Side-chain substitutions in a minibinder against a Nitrososphaerota Sm-like protein

The target was a putative snRNP Sm-like protein from Nitrososphaerota, or possibly one domain of it: MSENFSMLFLKCINKKITLRMNNGKTINGMLVEYDEFMNMTLNDAREESNENFKNLGNTLIRGSSITAIVLPDEN

The starting design was a 75-residue minibinder: ENYKPFYLKYDKNGLPYIVDENGNVVAVYLPAFYPIFKRELAKIGDFSDKEIKEFAEKFLQREIREYQIEVARAQ

A model of the two together, with the target as the first chain:
């Protein structure tokens, strides 16, 4: 999408990221791959909501379903 | 107030992102954010594009605060 963010997400490969979804749920997992449409392939993904969470394993998250990406804090 | 400062910025395409005091990007909002946010606001009233942007900025500032709390609790 944006060239600046493409370089940013390259730095996030093999790191845990958190996705805020358009349905209000949160998914976290290890970023393996992304594309210009912000489709995200995650390993060991976990979906969280209120009192529930669901292990998604290795999954593809469609970029159109993502409203925000929270980047990993190395420190 | 004693919160760790985060700053809301916009890229050349108008996409919001959040940086820390050192300039490190801590979160990005994707193009799907604004159309979805605009749609949700339309459910409760007729708002101008300017008003919608102002509401989105307040929403994003609340997200920054929530992120600060999550970081503190992870310590």
């Amino acid at each position: 999408m944006s060239e600046n963010f493409s370089m940013l997400f390259l730095k996030c490969i093999n790191k845990k990221i958190t996705l805020r979804m358009n349905n209000g749920k949160t998914i976290n997992g290890m970023l393996v791959e992304y594309d210009e449409f912000m489709n995200m392939t995650l390993n060991d993904a976990r979906e969280e909501s209120n009192e529930n969470f669901k292990n998604l394993g290795n999954t593809l998250i469609r970029g159109s379903s993502i409203t925000a990406i929270v980047l990993p804090d190395e420190n | 107030e004693n919160y760790k400062p985060f700053y809301l910025k916009y890229d050349k395409n108008g996409l919001p992102y959040i940086v820390d005091e050192n300039g490190n990007v801590v979160a990005v909002y994707l193009p799907a954010f604004y159309p979805i946010f605009k749609r949700e606001l339309a459910k409760i009233g007729d708002f101008s594009d300017k008003e919608i942007k102002e509401f989105a900025e307040k929403f994003l500032q609340r997200e920054i605060r929530e992120y600060q709390i999550e970081v503190a609790r992870a310590q």

All structures and binding effects described here were computed, and none were measured. The site centered on the target strand running from T67 to V70. The binder's third strand lay alongside it, and binder V26, V28 and the following loop residue L30 formed backbone hydrogen bonds with target L71, I69 and T67, respectively. Nonpolar binder side chains also met target M38 and a helical patch at F5, L8 and F9. The binder's first helix reached target N22 and T67, and its second reached R20 and V70. Each trial was made on and compared with the best design so far, called the parent.

The first trial, A27I, came out behind in the prediction. Binder A27, in the third strand, had rested its methyl group against target V70, whereas the isoleucine variant could not be placed reliably on the target. A larger, branched side chain may have been hard to fit where the two backbones ran so close together.

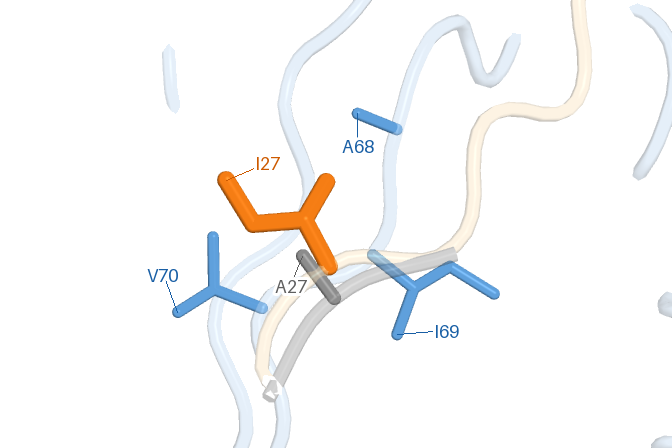
A27I near target A68, I69 and V70, with the old side chain in gray, the new one in orange and target residues in blue. Here and below, any dashes link polar atoms that lie close in one sampled model; some don't hold up in repeat predictions, and the text doesn't count them.

V28L, at the next strand position, was predicted to be harmful. The valine had contacted target F5 and F9 while its backbone paired with target I69. Leucine kept the hydrophobic character but gave no dependable binding arrangement. Its longer reach, or its weaker preference for strands compared with beta-branched valine, could account for this.

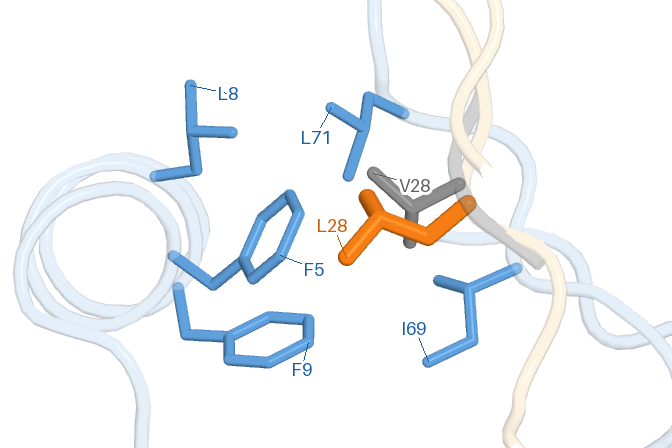
V28L among target F5, L8, F9, I69 and L71.

The L30Y substitution was expected to reduce affinity. Binder L30 had nestled among target M38, I66 and I69, and with tyrosine the position of the binder became uncertain. This nonpolar cluster probably suited leucine better than a long, rigid ring ending in a hydroxyl group.

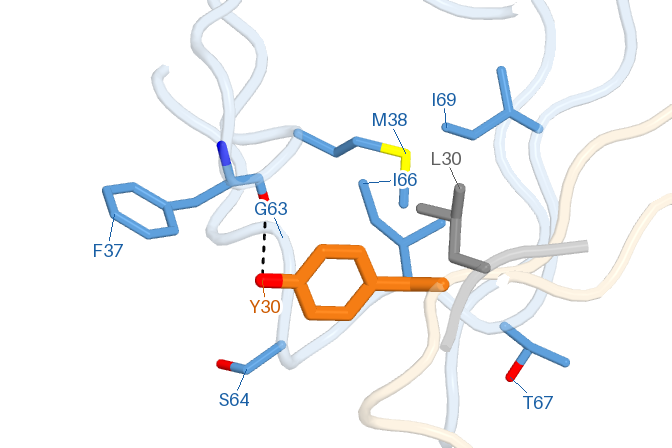
L30Y with target residues including M38, I66, T67 and I69.

V71N, in the binder's second helix, was predicted to be helpful, and the variant became the parent. The valine had made no persistent contact with the target, while asparagine just grazed target D73. Elsewhere, binder L15 lost its contact with target F5. A polar amide may have been a better neighbor for an acidic residue, although so faint a contact did not clearly explain the gain.

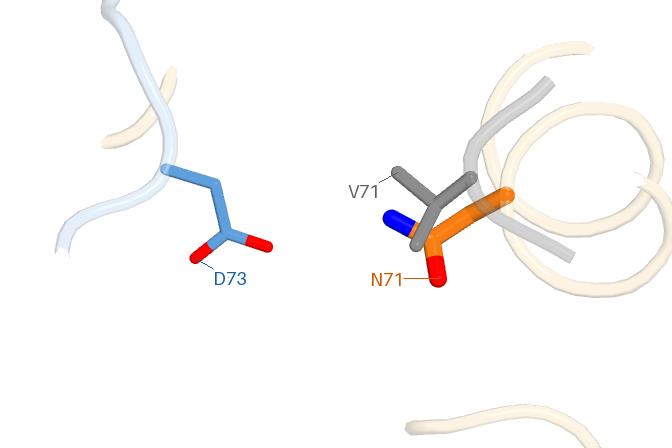
V71N beside target D73.

On this parent, K38F came out far behind in the prediction. Binder K38, in the first helix, had no lasting contact with the target, yet the phenylalanine variant yielded no trustworthy complex. The contacts did not explain this. Exchanging a charged side chain for an aromatic one might have disturbed the binder's own fold.

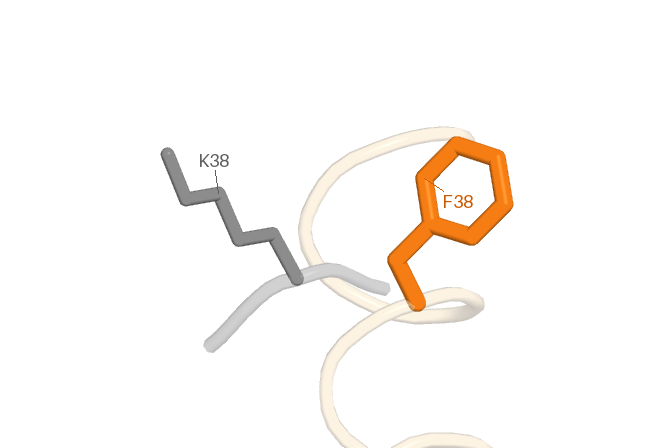
K38F, with no target residue near enough to be drawn.

E63Y was expected to reduce affinity greatly. Binder E63 had formed a salt bridge from the second helix to target R20, and the variant had no well-defined placement. Neutral tyrosine could not supply the matching negative charge, which suggested that the ion pair helped hold this helix against the target.

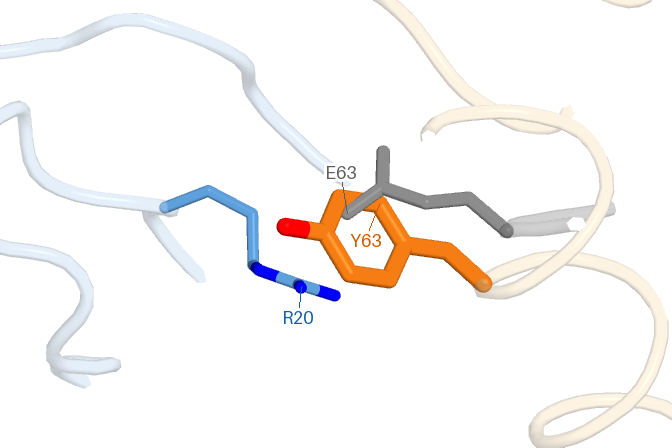
E63Y overlaid on the parent's pose, next to target R20.

The next trial, A32L, was predicted to be harmful. Binder A32, early in the first helix, had lightly brushed target S64, I66 and T67. Leucine still skimmed S64 and T67 but no longer touched I66. Its added bulk thus brought no firmer packing, perhaps because this edge of the site offered no pocket to receive it.

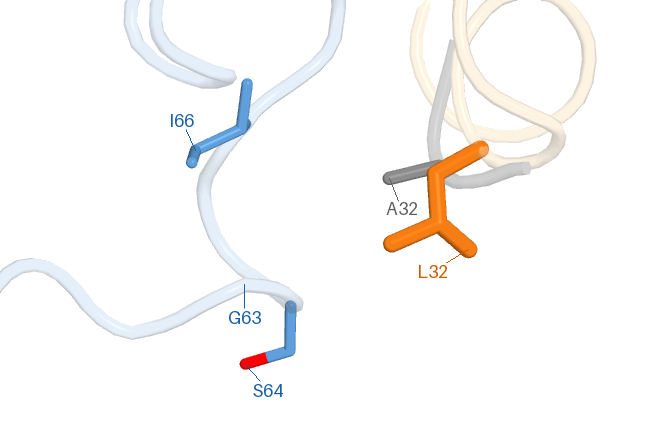
A32L near target G63, S64 and I66.

Y29R was predicted to be very harmful. The ring of binder Y29, in the third strand, had lain against target A68, and arginine left the binding mode unresolved. A broad aromatic face can cover a small nonpolar residue such as alanine, and a flexible, charged chain was probably a poor replacement.

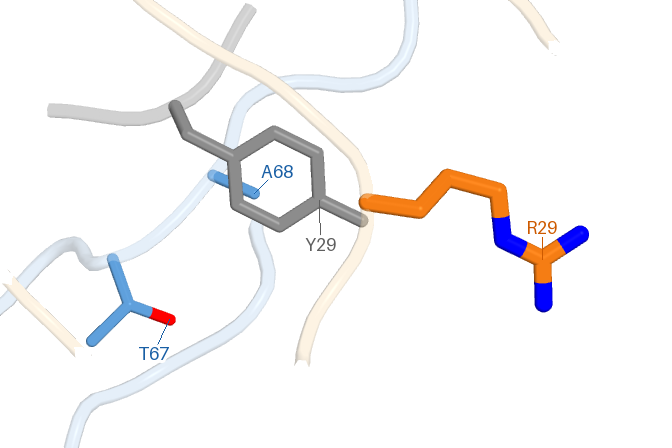
Y29R superimposed on the parent's pose, with target T67 and A68.

V25I was predicted to be harmless but offered no advantage, so it was not carried forward. From the loop before the third strand, binder V25 had contacted target L8 and L71. Isoleucine kept L71 and met target M1 in place of L8, apparently trading one hydrophobic contact for another of similar value.

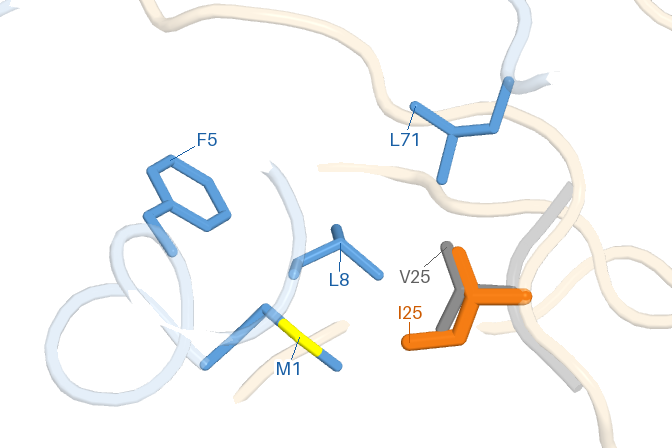
V25I among target M1, F5, L8 and L71.

With A32Y, the design came out behind the parent in the prediction. The alanine's glancing contacts with target S64, I66 and T67 gave way to an uncertain complex. Taken with A32L, this suggested that the position favored a small residue over either aliphatic or aromatic bulk.

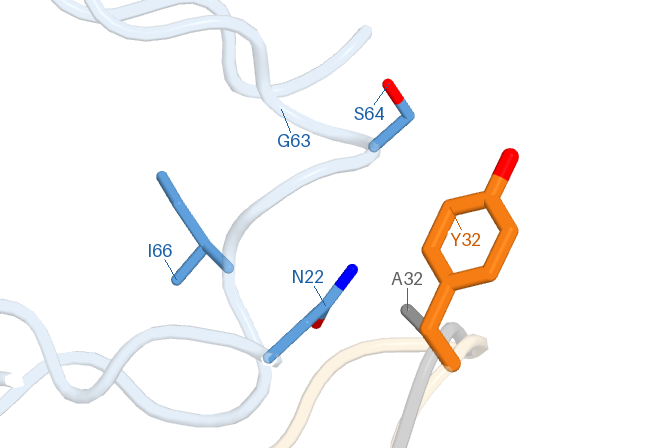
A32Y near target N22, G63, S64 and I66.

K12R left predicted affinity about the same, and the parent was retained. Neither lysine nor arginine in this binder loop made a sustained contact with the target. The result was consistent with a charge-preserving exchange outside the main interface.

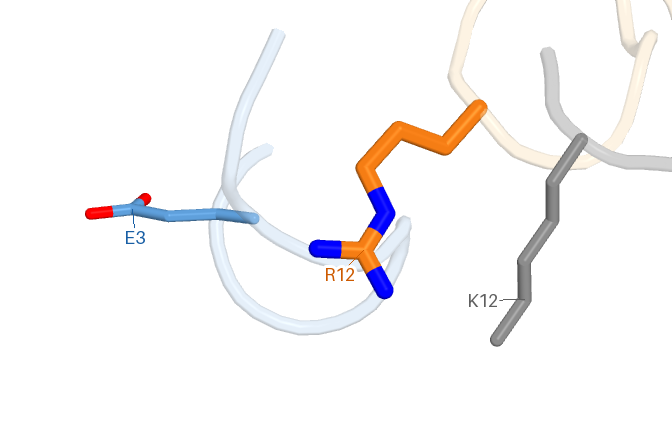
K12R shown with target E3.

Y29K was expected to reduce affinity sharply. As with arginine, removing the ring that covered target A68 left no reliable bound arrangement. Both replacements were flexible and positively charged, so these trials could not separate the cost of losing the aromatic surface from that of adding a charge.

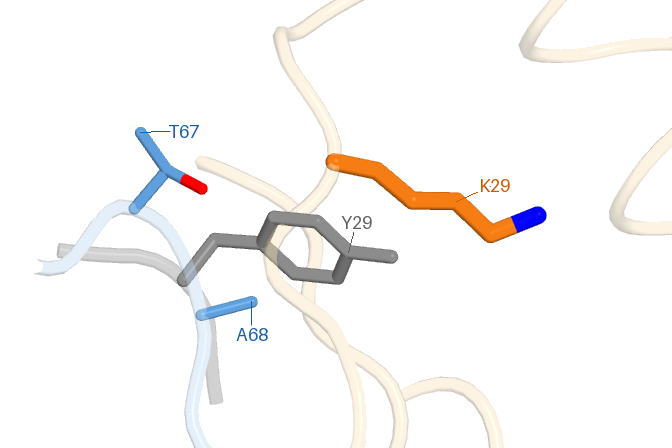
Y29K laid over the parent's pose, with target T67 and A68.

The L30I variant fell far behind in the prediction. Leucine had fitted against target M38, I66 and I69, but its isomer gave no convincing complex. Isoleucine branches closer to the backbone, which may have spoiled that fit or strained the loop's hydrogen bond to target T67. Shape appeared to matter here even when size and hydrophobicity were preserved.

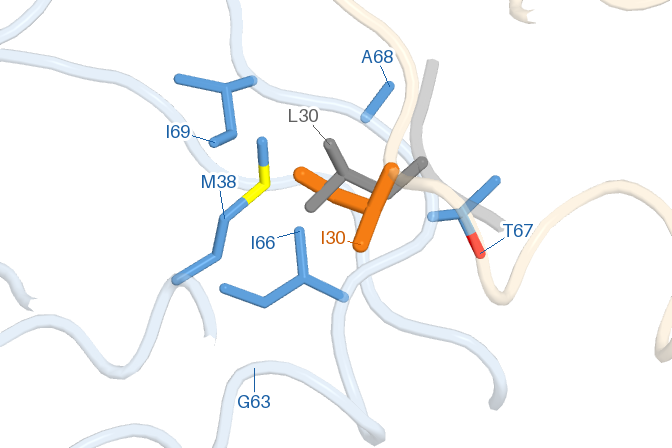
L30I with target residues including M38, I66, T67 and I69.

I36W was expected to enhance affinity and was carried forward, making the parent I36W+V71N. Binder I36, in the first helix, had leaned on target N22. Tryptophan maintained that contact, added a hydrogen bond to the N22 backbone and extended to target T67. The indole probably suited this partly polar surface because it combined a wide packing face with an NH donor.

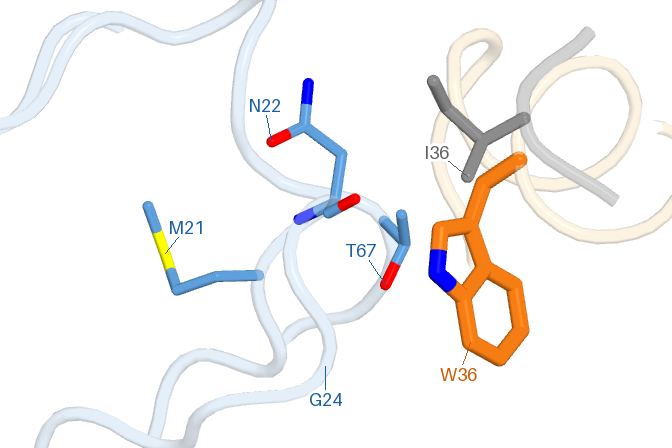
I36W beside target M21, N22, G24 and T67.

F33P, also in the first helix, came out far behind the new parent in the prediction. Binder F33 had pressed against target T67, and the proline variant could not be positioned with confidence. Proline removed both the aromatic ring and a backbone NH, so lost packing, distortion of the helix or both may have been responsible.

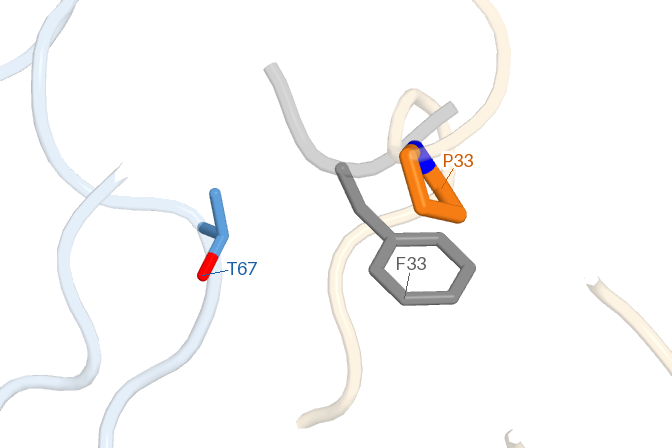
F33P overlaid on the parent's pose, next to target T67.

L30Y, tried again on the I36W+V71N parent, was predicted to be strongly harmful. In place of leucine's packing with target M38, I66 and I69, there was again no settled binding geometry. The substitutions gained elsewhere had evidently not made tyrosine acceptable at this position. Together with L30I, the result suggested that the target's nonpolar cluster favored the particular shape of leucine.

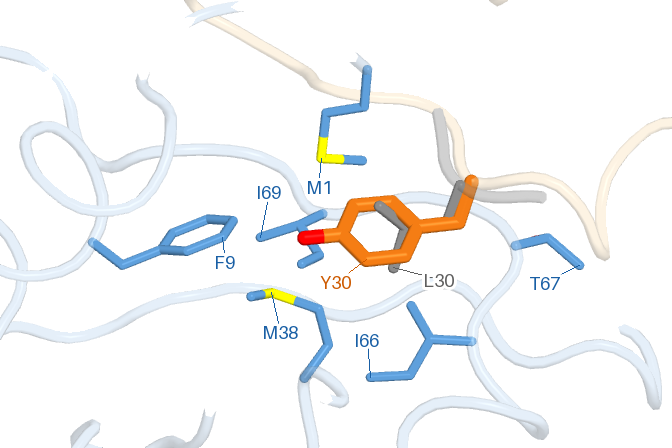
L30Y among target M1, F9, M38, I66, T67 and I69.

Y67L came out far ahead in the prediction and was kept. Both tyrosine and leucine at this position in the binder's second helix contacted target V70, while binder V28 lost its contact with target F9 in the variant. A compact aliphatic side chain may have let the helix sit more comfortably over target V70, but the contacts alone did not explain so large a gain.

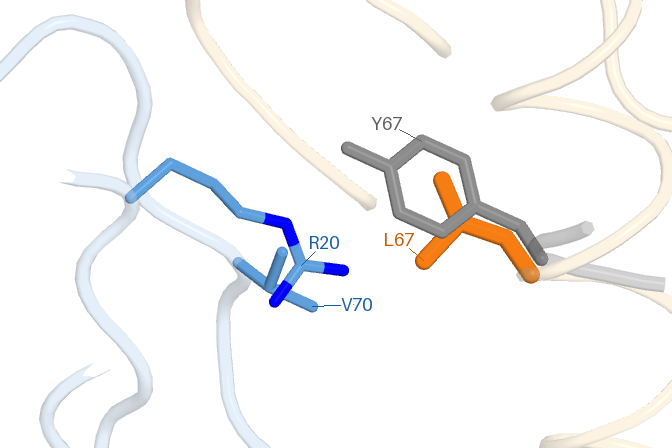
Y67L near target R20 and V70.

The best design overall was I36W+Y67L+V71N, which had a confidently modelled interface and came out far ahead of the starting design in the prediction: ENYKPFYLKYDKNGLPYIVDENGNVVAVYLPAFYPWFKRELAKIGDFSDKEIKEFAEKFLQREIRELQIENARAQ

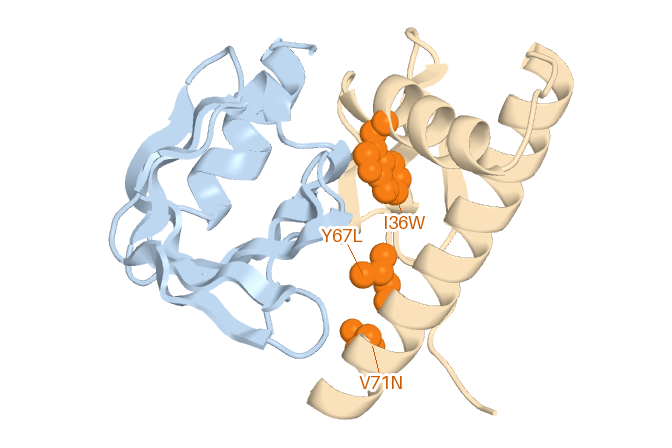
The whole final complex, with the target in pale blue, the binder in pale orange and the side chains that differ from the start as orange spheres.

Overall, the predictions favored a binder that paired its backbone with target T67, I69 and L71 and lined that pairing with closely fitting side chains. These were a small A27 against target V70, a beta-branched V28 against target F5 and I69, an aromatic Y29 over target A68, and L30 among target M38, I66 and I69. Binder position 25 accepted either valine or isoleucine. In the binder's helices, the predictions favored an aromatic F33 on target T67, a hydrogen-bonding W36 at target N22, an acidic E63 opposite target R20, an aliphatic L67 on target V70 and a polar N71 near target D73. They argued against enlarging binder positions 27, 28 or 32, placing a basic residue at 29, reshaping L30, introducing proline at 33 or phenylalanine at 38, and giving up the salt bridge to target R20.